Client: How does a binder grip a surface where acidic side chains, which prefer water or a polar partner, sit among greasy and aromatic ones? That is the problem at this site on a CheW-like domain-containing protein from Myroides.

The target is: MVSNVDRITKEKYQELKVKNLFEEKMTDRVFATILINNVAYKFAWGSDIVVPVIKIINNQYCTIGIDLEFIVINMIENVVIDSVKLNYFFYDTQIFNNFLFVITELQILKIEMQNFKIIDQIDLPEIFESWDVVDNKIKITCLDGQEVIILREVMLGIR

The starting nanobody is: QVQLQESGGGLVQAGGSLRLSCTTSGRTSGIDVMSWFRQAPGEEREFVGAIRWIDDKTYYADSVKGRFTISRDNAKNTFYLQMNSLKTEDTAVYYCAARQRVAVGGGNKITHYWGQGTQVTVSS

In silico complex, binder last:
């Protein structure tokens, strides 16, 4: 069970004695809590109109992405198992063909779901605009209209 | 809501220079890219260039590379398009655009805001 992200005051955030997932150092931070299997966590990010993107994987893992942060939590063990500082603003997390894709402004990270290691980094030629799945492939469209097709390597070595 | 106001358009002779300005106001939190587009009569709107909010890295369409430069003045909340070596085919309405990440449901969507445009006319 993962709760909604609950925005709180700076004062309440400072009083709470729970695990801190991350705290971005910005002047106009948003402070929040989340419950994951009845365990509370706190964190802060730098924009009041952007929300963390949360995905639950196999009722065992919770991912949280926002701004320059990407976090993986083992929900059963109550442990942060990965924390990645991103080079570009986070946009979305997608699960496709048993890989986890972290989509950012100019980079897509390909992550193995069994160990959450980054196994590939795909640099975009232009700023990310949108993505779609077409013919069992991920298609990225960039701001200038260029398209990038991902997953040629998924079929490599497996026939 | 983000509001954008372009200025600096006008009539200029081929080979000349012109600088457009785009002033931003309102809710600018979540903006990640500022860009310029243009539209000539009877044509589709085309990308001219963009500047990233976080590090000022710039991107340009091939048709304007080396001639146009985008810059930012944070103190004035203003973005610029410096256009040099202008050609008659640069004649268009130029639009400033802001790209903003905005929370919707359980995620964030990319939303585009547009100015009303400013006319640039390049005479031979």
């Amino acid at each position: 069970m993962v709760s909604n992200v609950d925005r709180i005051t700076k004062e309440k955030y400072q009083e709470l004695k729970v695990k801190n997932l991350f705290e971005e150092k910005m002047t106009d931070r948003v402070f929040a809590t989340i419950l994951i299997n009845n365990v509370a966590y706190k964190f802060a990010w730098g924009s009041d109109i952007v929300v963390p993107v949360i995905k639950i994987i196999n009722n065992q893992y919770c991912t949280i992405g926002i701004d320059l942060e990407f976090i993986v939590i083992n929900m059963i063990e109550n442990v942060v198992i990965d924390s990645v500082k991103l080079n570009y603003f986070f946009y979305d997390t997608q699960i496709f063909n048993n890989f986890l894709f972290v989509i950012t402004e100019l980079q897509i990270l390909k992550i193995e779901m069994q160990n959450f290691k980054i196994i590939d980094q795909i640099d975009l030629p232009e700023i990310f605009e949108s993505w779609d799945v077409v013919d069992n492939k991920i298609k990225i469209t960039c701001l200038d209209g260029q398209e990038v097709i991902i997953l040629r390597e998924v079929m490599l070595g497996i026939r | 809501q983000v509001q954008l106001q372009e200025s600096g358009g006008g009539l200029v002779q081929a080979g000349g220079s012109l600088r457009l300005s785009c002033t931003t106001s309102g809710r600018t939190s979540g903006i990640d890219v500022m860009s310029w587009f243009r539209q000539a009569p009877g044509e589709e709107r085309e990308f001219v260039g963009a500047i990233r909010w976080i590090d000022d890295k710039t991107y340009y369409a091939d048709s304007v590379k080396g001639r146009f430069t985008i810059s930012r003045d944070n103190a004035k909340n203003t973005f610029y398009l410096q256009m040099n070596s202008l050609k008659t085919e640069d004649t268009a309405v130029y639009y400033c655009a802001a790209r903003q990440r905005v929370a919707v449901g359980g995620g964030n969507k990319i939303t585009h805001y547009w100015g009303q445009g400013t006319q640039v006319t390049v005479s031979s």

Consultant: It has to cover the nonpolar groups without burying unpaired charges. The structures here are computed, and each change in binding reflects how a variant's predicted interface is rated, with nothing measured. Numbering runs sequentially along each chain, not by an antibody scheme.

Client: What does R101S do in the binder's CDR3?

Consultant: It is expected to hurt. R101 lies against the target's V50, F89 and Y91 and forms a salt bridge with D67. With serine, the binder has no reliable placement, probably because it loses both the long nonpolar stem and the charged tip.

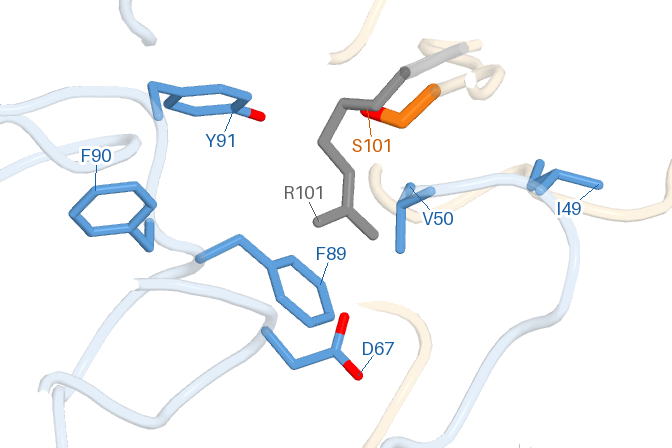
R101S, with the old side chain gray, the new one orange, and target residues including V50, D67, F89 and Y91 blue. In every panel, a dashed line is a polar contact in that particular model; only those that persist from model to model count as bonds in the text.

Client: And V33R, in CDR1?

Consultant: This replacement is also expected to hurt. Valine makes a nonpolar contact with the target's I127, while arginine leaves the pose uncertain. A long, charged side chain may not fit there.

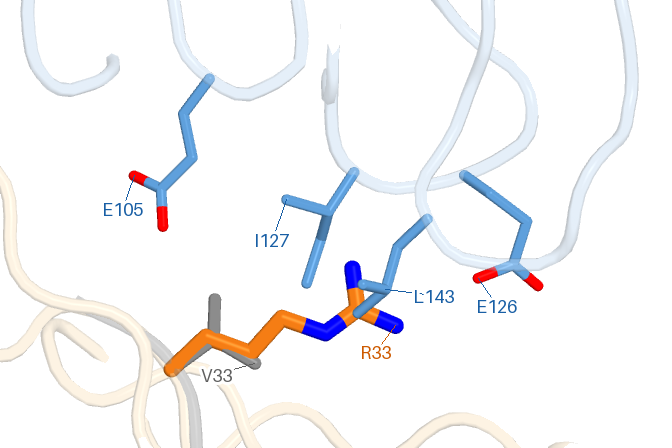
V33R laid onto the earlier pose, near target E105, E126, I127 and L143.

Client: What about A50I, in CDR2?

Consultant: Expect it to hurt. Alanine has no consistent contact with the target, and the isoleucine variant cannot be placed with confidence. Crowding is possible, but the contacts don't explain the result.

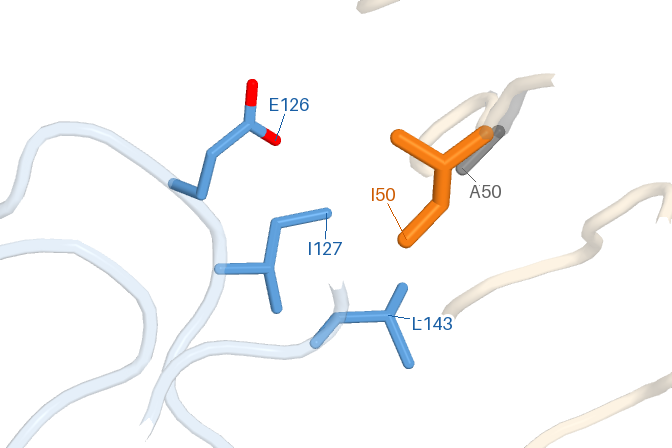
A50I laid onto the earlier pose, near target E126, I127 and L143.

Client: Does reversing a CDR1 charge with R27E matter?

Consultant: Predicted binding is about the same, so the starting design remains the running best. Arginine only grazes the target's I49, and glutamate finds no lasting partner, so there seems little to lose or gain.

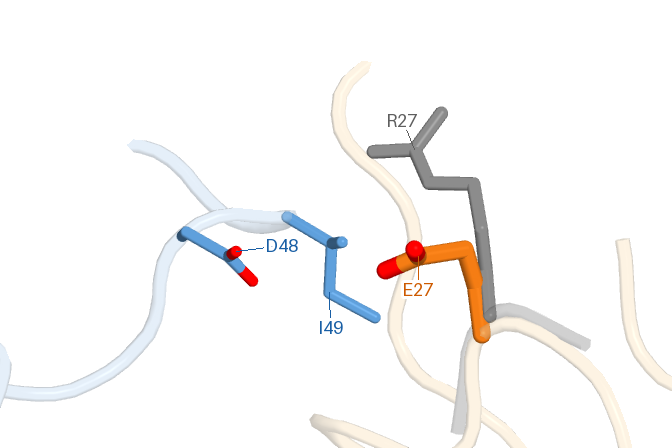
R27E beside target D48 and I49.

Client: How does R52Y fare in CDR2?

Consultant: It is expected to hurt. R52 rests against the target's Y88, E105, L106 and I127, forming a salt bridge with E105. Tyrosine gives no dependable pose, which suggests that a ring cannot stand in for that charge pair.

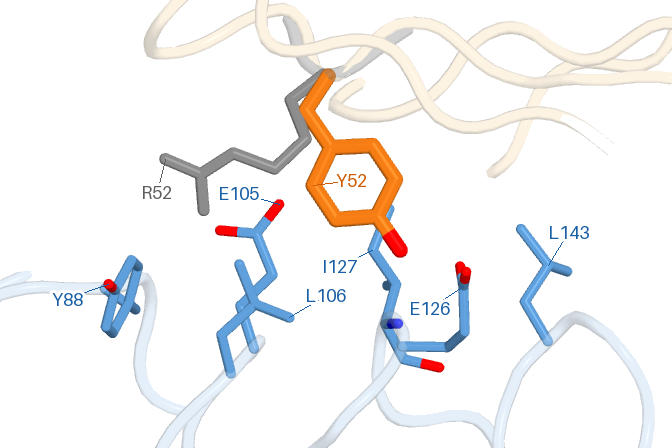
R52Y laid onto the earlier pose, near target Y88, E105, L106 and I127.

Client: And H112K, in CDR3?

Consultant: No real change is expected, and histidine stays. Its hydrogen bond to the target's E129 becomes a salt bridge with lysine, which also reaches L143. The cost of ordering a flexible side chain and removing its water may cancel those gains.

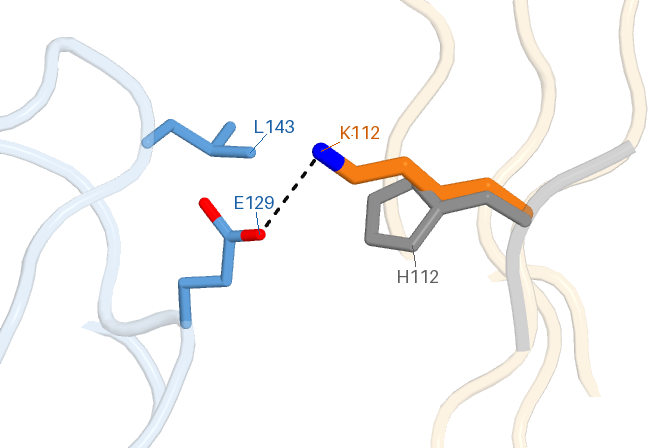
H112K with target E129 and L143.

Client: What happens with D32Y, in CDR1?

Consultant: The expectation is that it hurts. D32 touches the target's F89 and hydrogen-bonds to Y91, though it sits near the negative E105. Tyrosine removes that repulsion, yet the pose becomes doubtful, perhaps through added bulk or loss of the hydrogen bond.

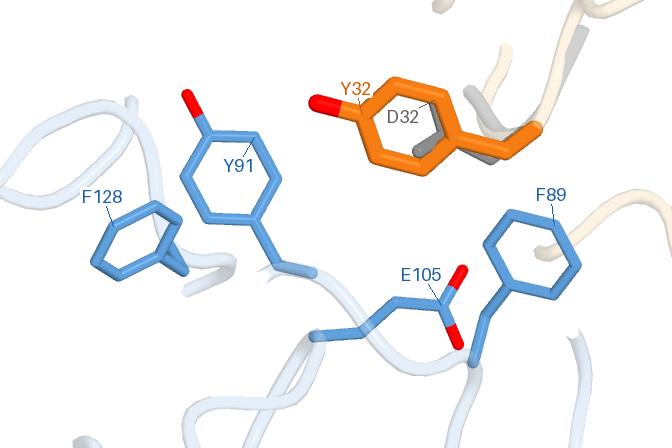
D32Y among target F89, Y91, E105 and F128.

Client: What of A103F, in CDR3?

Consultant: That is expected to hurt too. A103 makes a backbone-to-backbone hydrogen bond with the target's I49 and nestles against V50 and V51. Phenylalanine leaves the placement unresolved, possibly because a ring keeps the backbones apart.

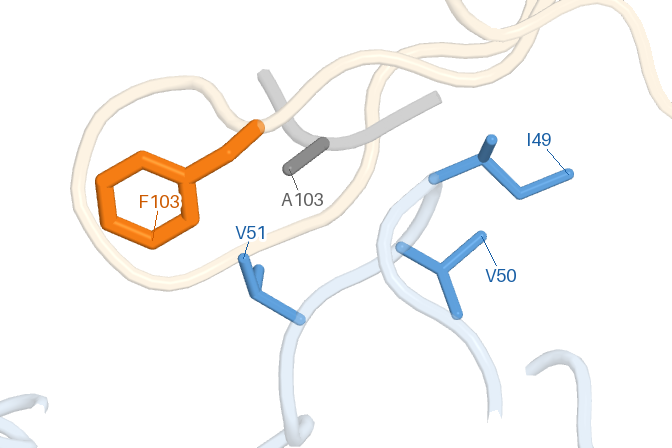
A103F beside target I49, V50 and V51.

Client: How about R27W, in CDR1?

Consultant: It is expected to help, and this variant becomes the running best. Where arginine only brushes the target's I49, tryptophan settles against it. Its broad ring plausibly covers that nonpolar side chain better than arginine or glutamate does.

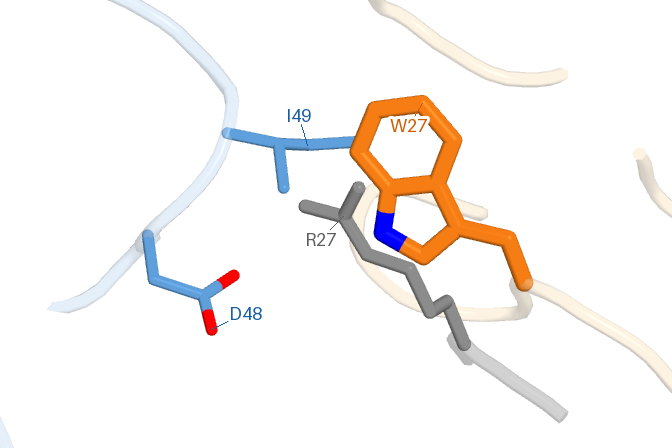
R27W beside target D48 and I49.

Client: And Q100I, in CDR3?

Consultant: The prediction is essentially unchanged, so glutamine is kept. It lies along the target's I49, which isoleucine scarcely reaches. A greasier side chain seems to offer little unless its shape brings it into contact.

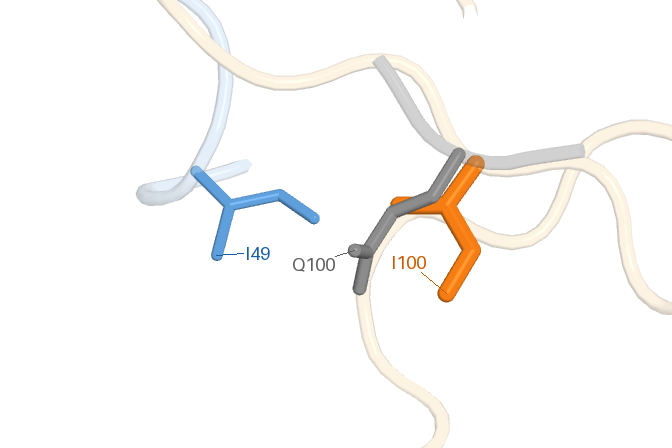
Q100I next to target I49.

Client: What does R52Q do in CDR2?

Consultant: It is expected to hurt badly. In the running best, R52 contacts the target's Y88 and pairs with E105, whereas glutamine yields no trustworthy pose. Both neutral replacements fare worse, which points to a need for arginine's charge, perhaps along with its reach.

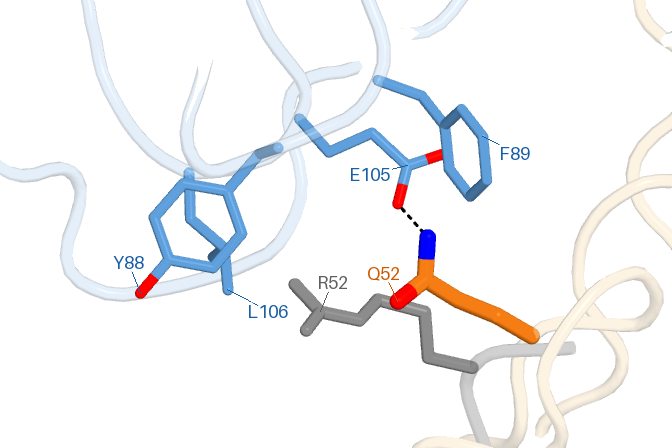
R52Q among target Y88, F89, E105 and L106.

Client: What if D32G removes that CDR1 side chain?

Consultant: Expect that to hurt. Aspartate still hydrogen-bonds to the target's Y91 near E105, and with glycine the complex is uncertain. Bulk cannot explain both this and D32Y, so the hydrogen bond probably outweighs the nearby repulsion.

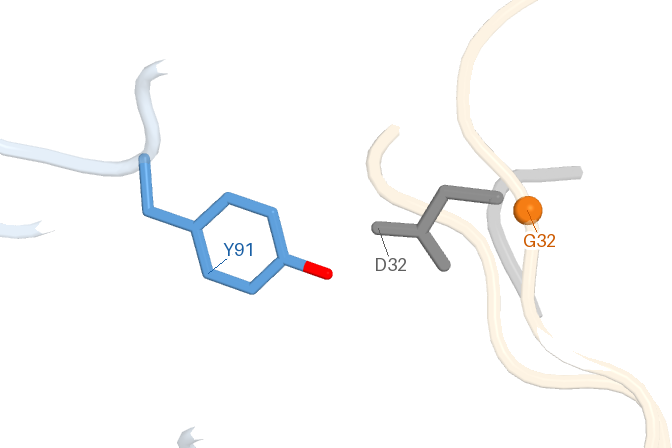
D32G next to target Y91.

Client: How does N108T fare in CDR3?

Consultant: This replacement is expected to hurt. N108 sits against the target's V50 and V51 and hydrogen-bonds to the V51 backbone. The threonine variant has no clear placement, and its shorter, branched side chain may be unable to make that bond.

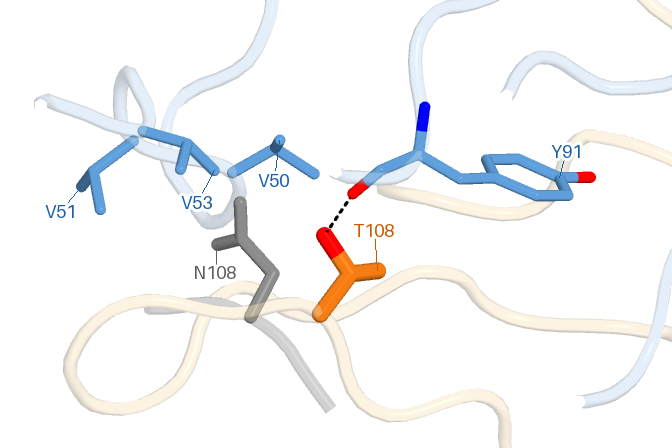
N108T near target V50, V51, V53 and Y91.

Client: And R99V, in the same loop?

Consultant: It too is expected to hurt. R99 leans on the target's Y91, hydrogen-bonds to it and to the F128 backbone, and forms a salt bridge with E129. Valine's side chain can make none of those polar links, which likely explains its unreliable pose.

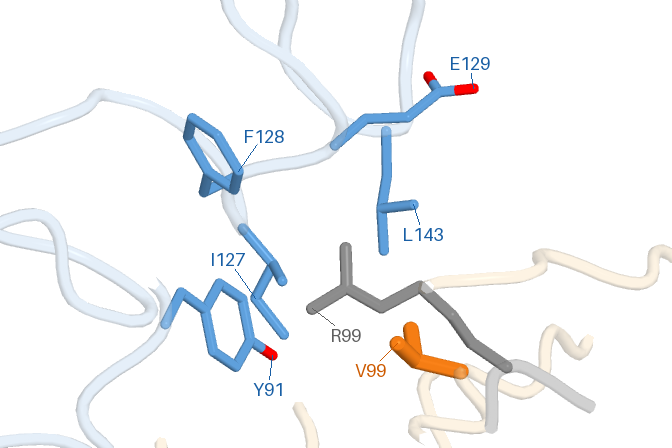
R99V near target Y91, F128 and E129.

Client: Does an isomer swap in CDR3, I110L, make a difference?

Consultant: It is expected to help, and it joins W27 in the running best. Both isomers contact the target's Y91 and F128. Elsewhere, the binder's R99 loses its packing against Y91, and its R101 loses a hydrogen bond to the target's F90 backbone. Leucine may fit the rings better, but the contacts don't account for the gain.

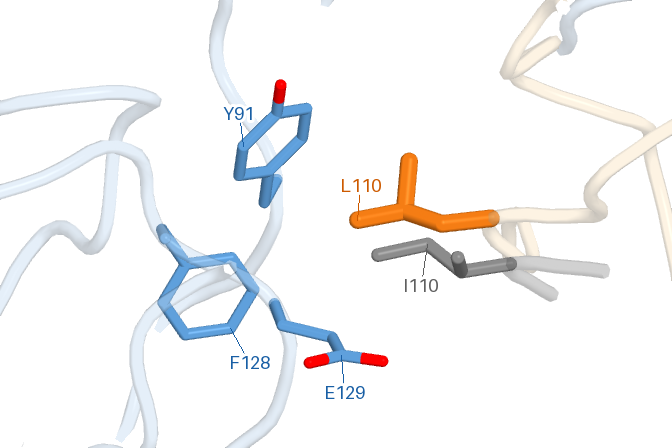
I110L with target Y91, F128 and E129.

Client: What about S29D, in CDR1?

Consultant: It is expected to help greatly, and it is carried forward. Serine hydrogen-bonds to the target's D48. Aspartate instead sits against S47 and hydrogen-bonds to both S47 and the D48 backbone. A carboxylate is a good hydrogen-bond acceptor, so it may anchor this loop even beside an acidic residue.

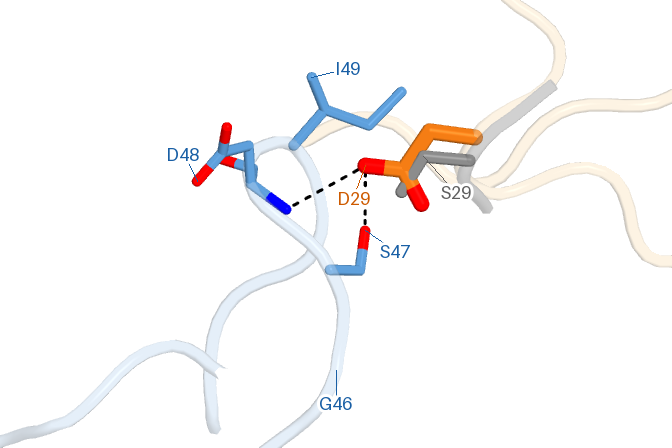
S29D beside target G46, S47, D48 and I49.

Client: And W27R, which restores the original CDR1 residue?

Consultant: Here it is expected to help, giving a new running best. Tryptophan's contact with the target's I49 gives way to a salt bridge with D48, which arginine lacks in the starting design. The binder's D29 may position the loop for that pairing or make a positive neighbour more useful, though L110 is also new since the earlier comparison.

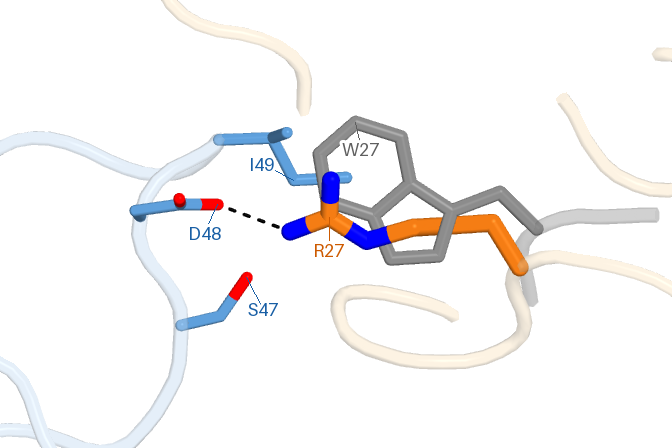
W27R beside target S47, D48 and I49.

Client: Which design is best overall?

Consultant: That last variant, which differs from the start only by S29D and I110L. Its predicted binding is far better, and its modelled interface is confident.

Its sequence is: QVQLQESGGGLVQAGGSLRLSCTTSGRTDGIDVMSWFRQAPGEEREFVGAIRWIDDKTYYADSVKGRFTISRDNAKNTFYLQMNSLKTEDTAVYYCAARQRVAVGGGNKLTHYWGQGTQVTVSS

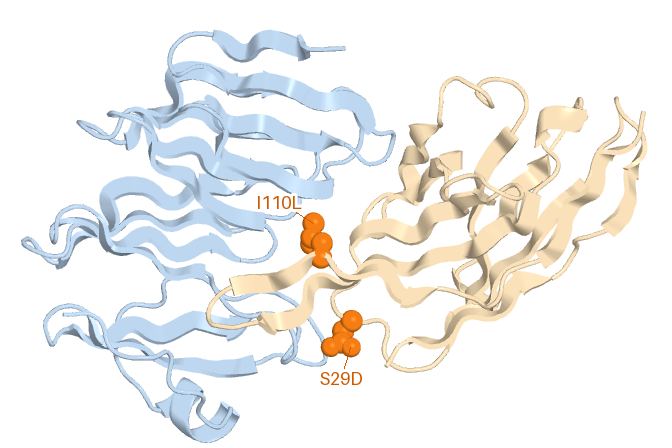
The final complex, with the target pale blue, the binder pale orange, and the changed side chains D29 and L110 as orange spheres.

Client: So what does this target want from a binder?

Consultant: The predictions favor arginines that reach particular acids: binder R52 to target E105, R101 to D67 and, in the final setting, R27 to D48. They also favor well-placed hydrogen bonds, from binder D29 to target S47, D32 to Y91, R99 to Y91 and the F128 backbone, and N108 to the V51 backbone.

On nonpolar surfaces, they favor fit over size: leucine at binder position 110 against target Y91 and F128, valine at 33 against I127, and alanine at 103, where the backbone pairs with I49. The binder's F47, I54 and Y59 add packing, though no variant tests them.

They argue against enlarging binder positions 33, 50 and 103, removing the arginines at 52, 99 and 101, or giving up the hydrogen bonds at 32 and 108. At position 27, the favored side chain depends on the rest of the binder, so it is worth revisiting after other replacements.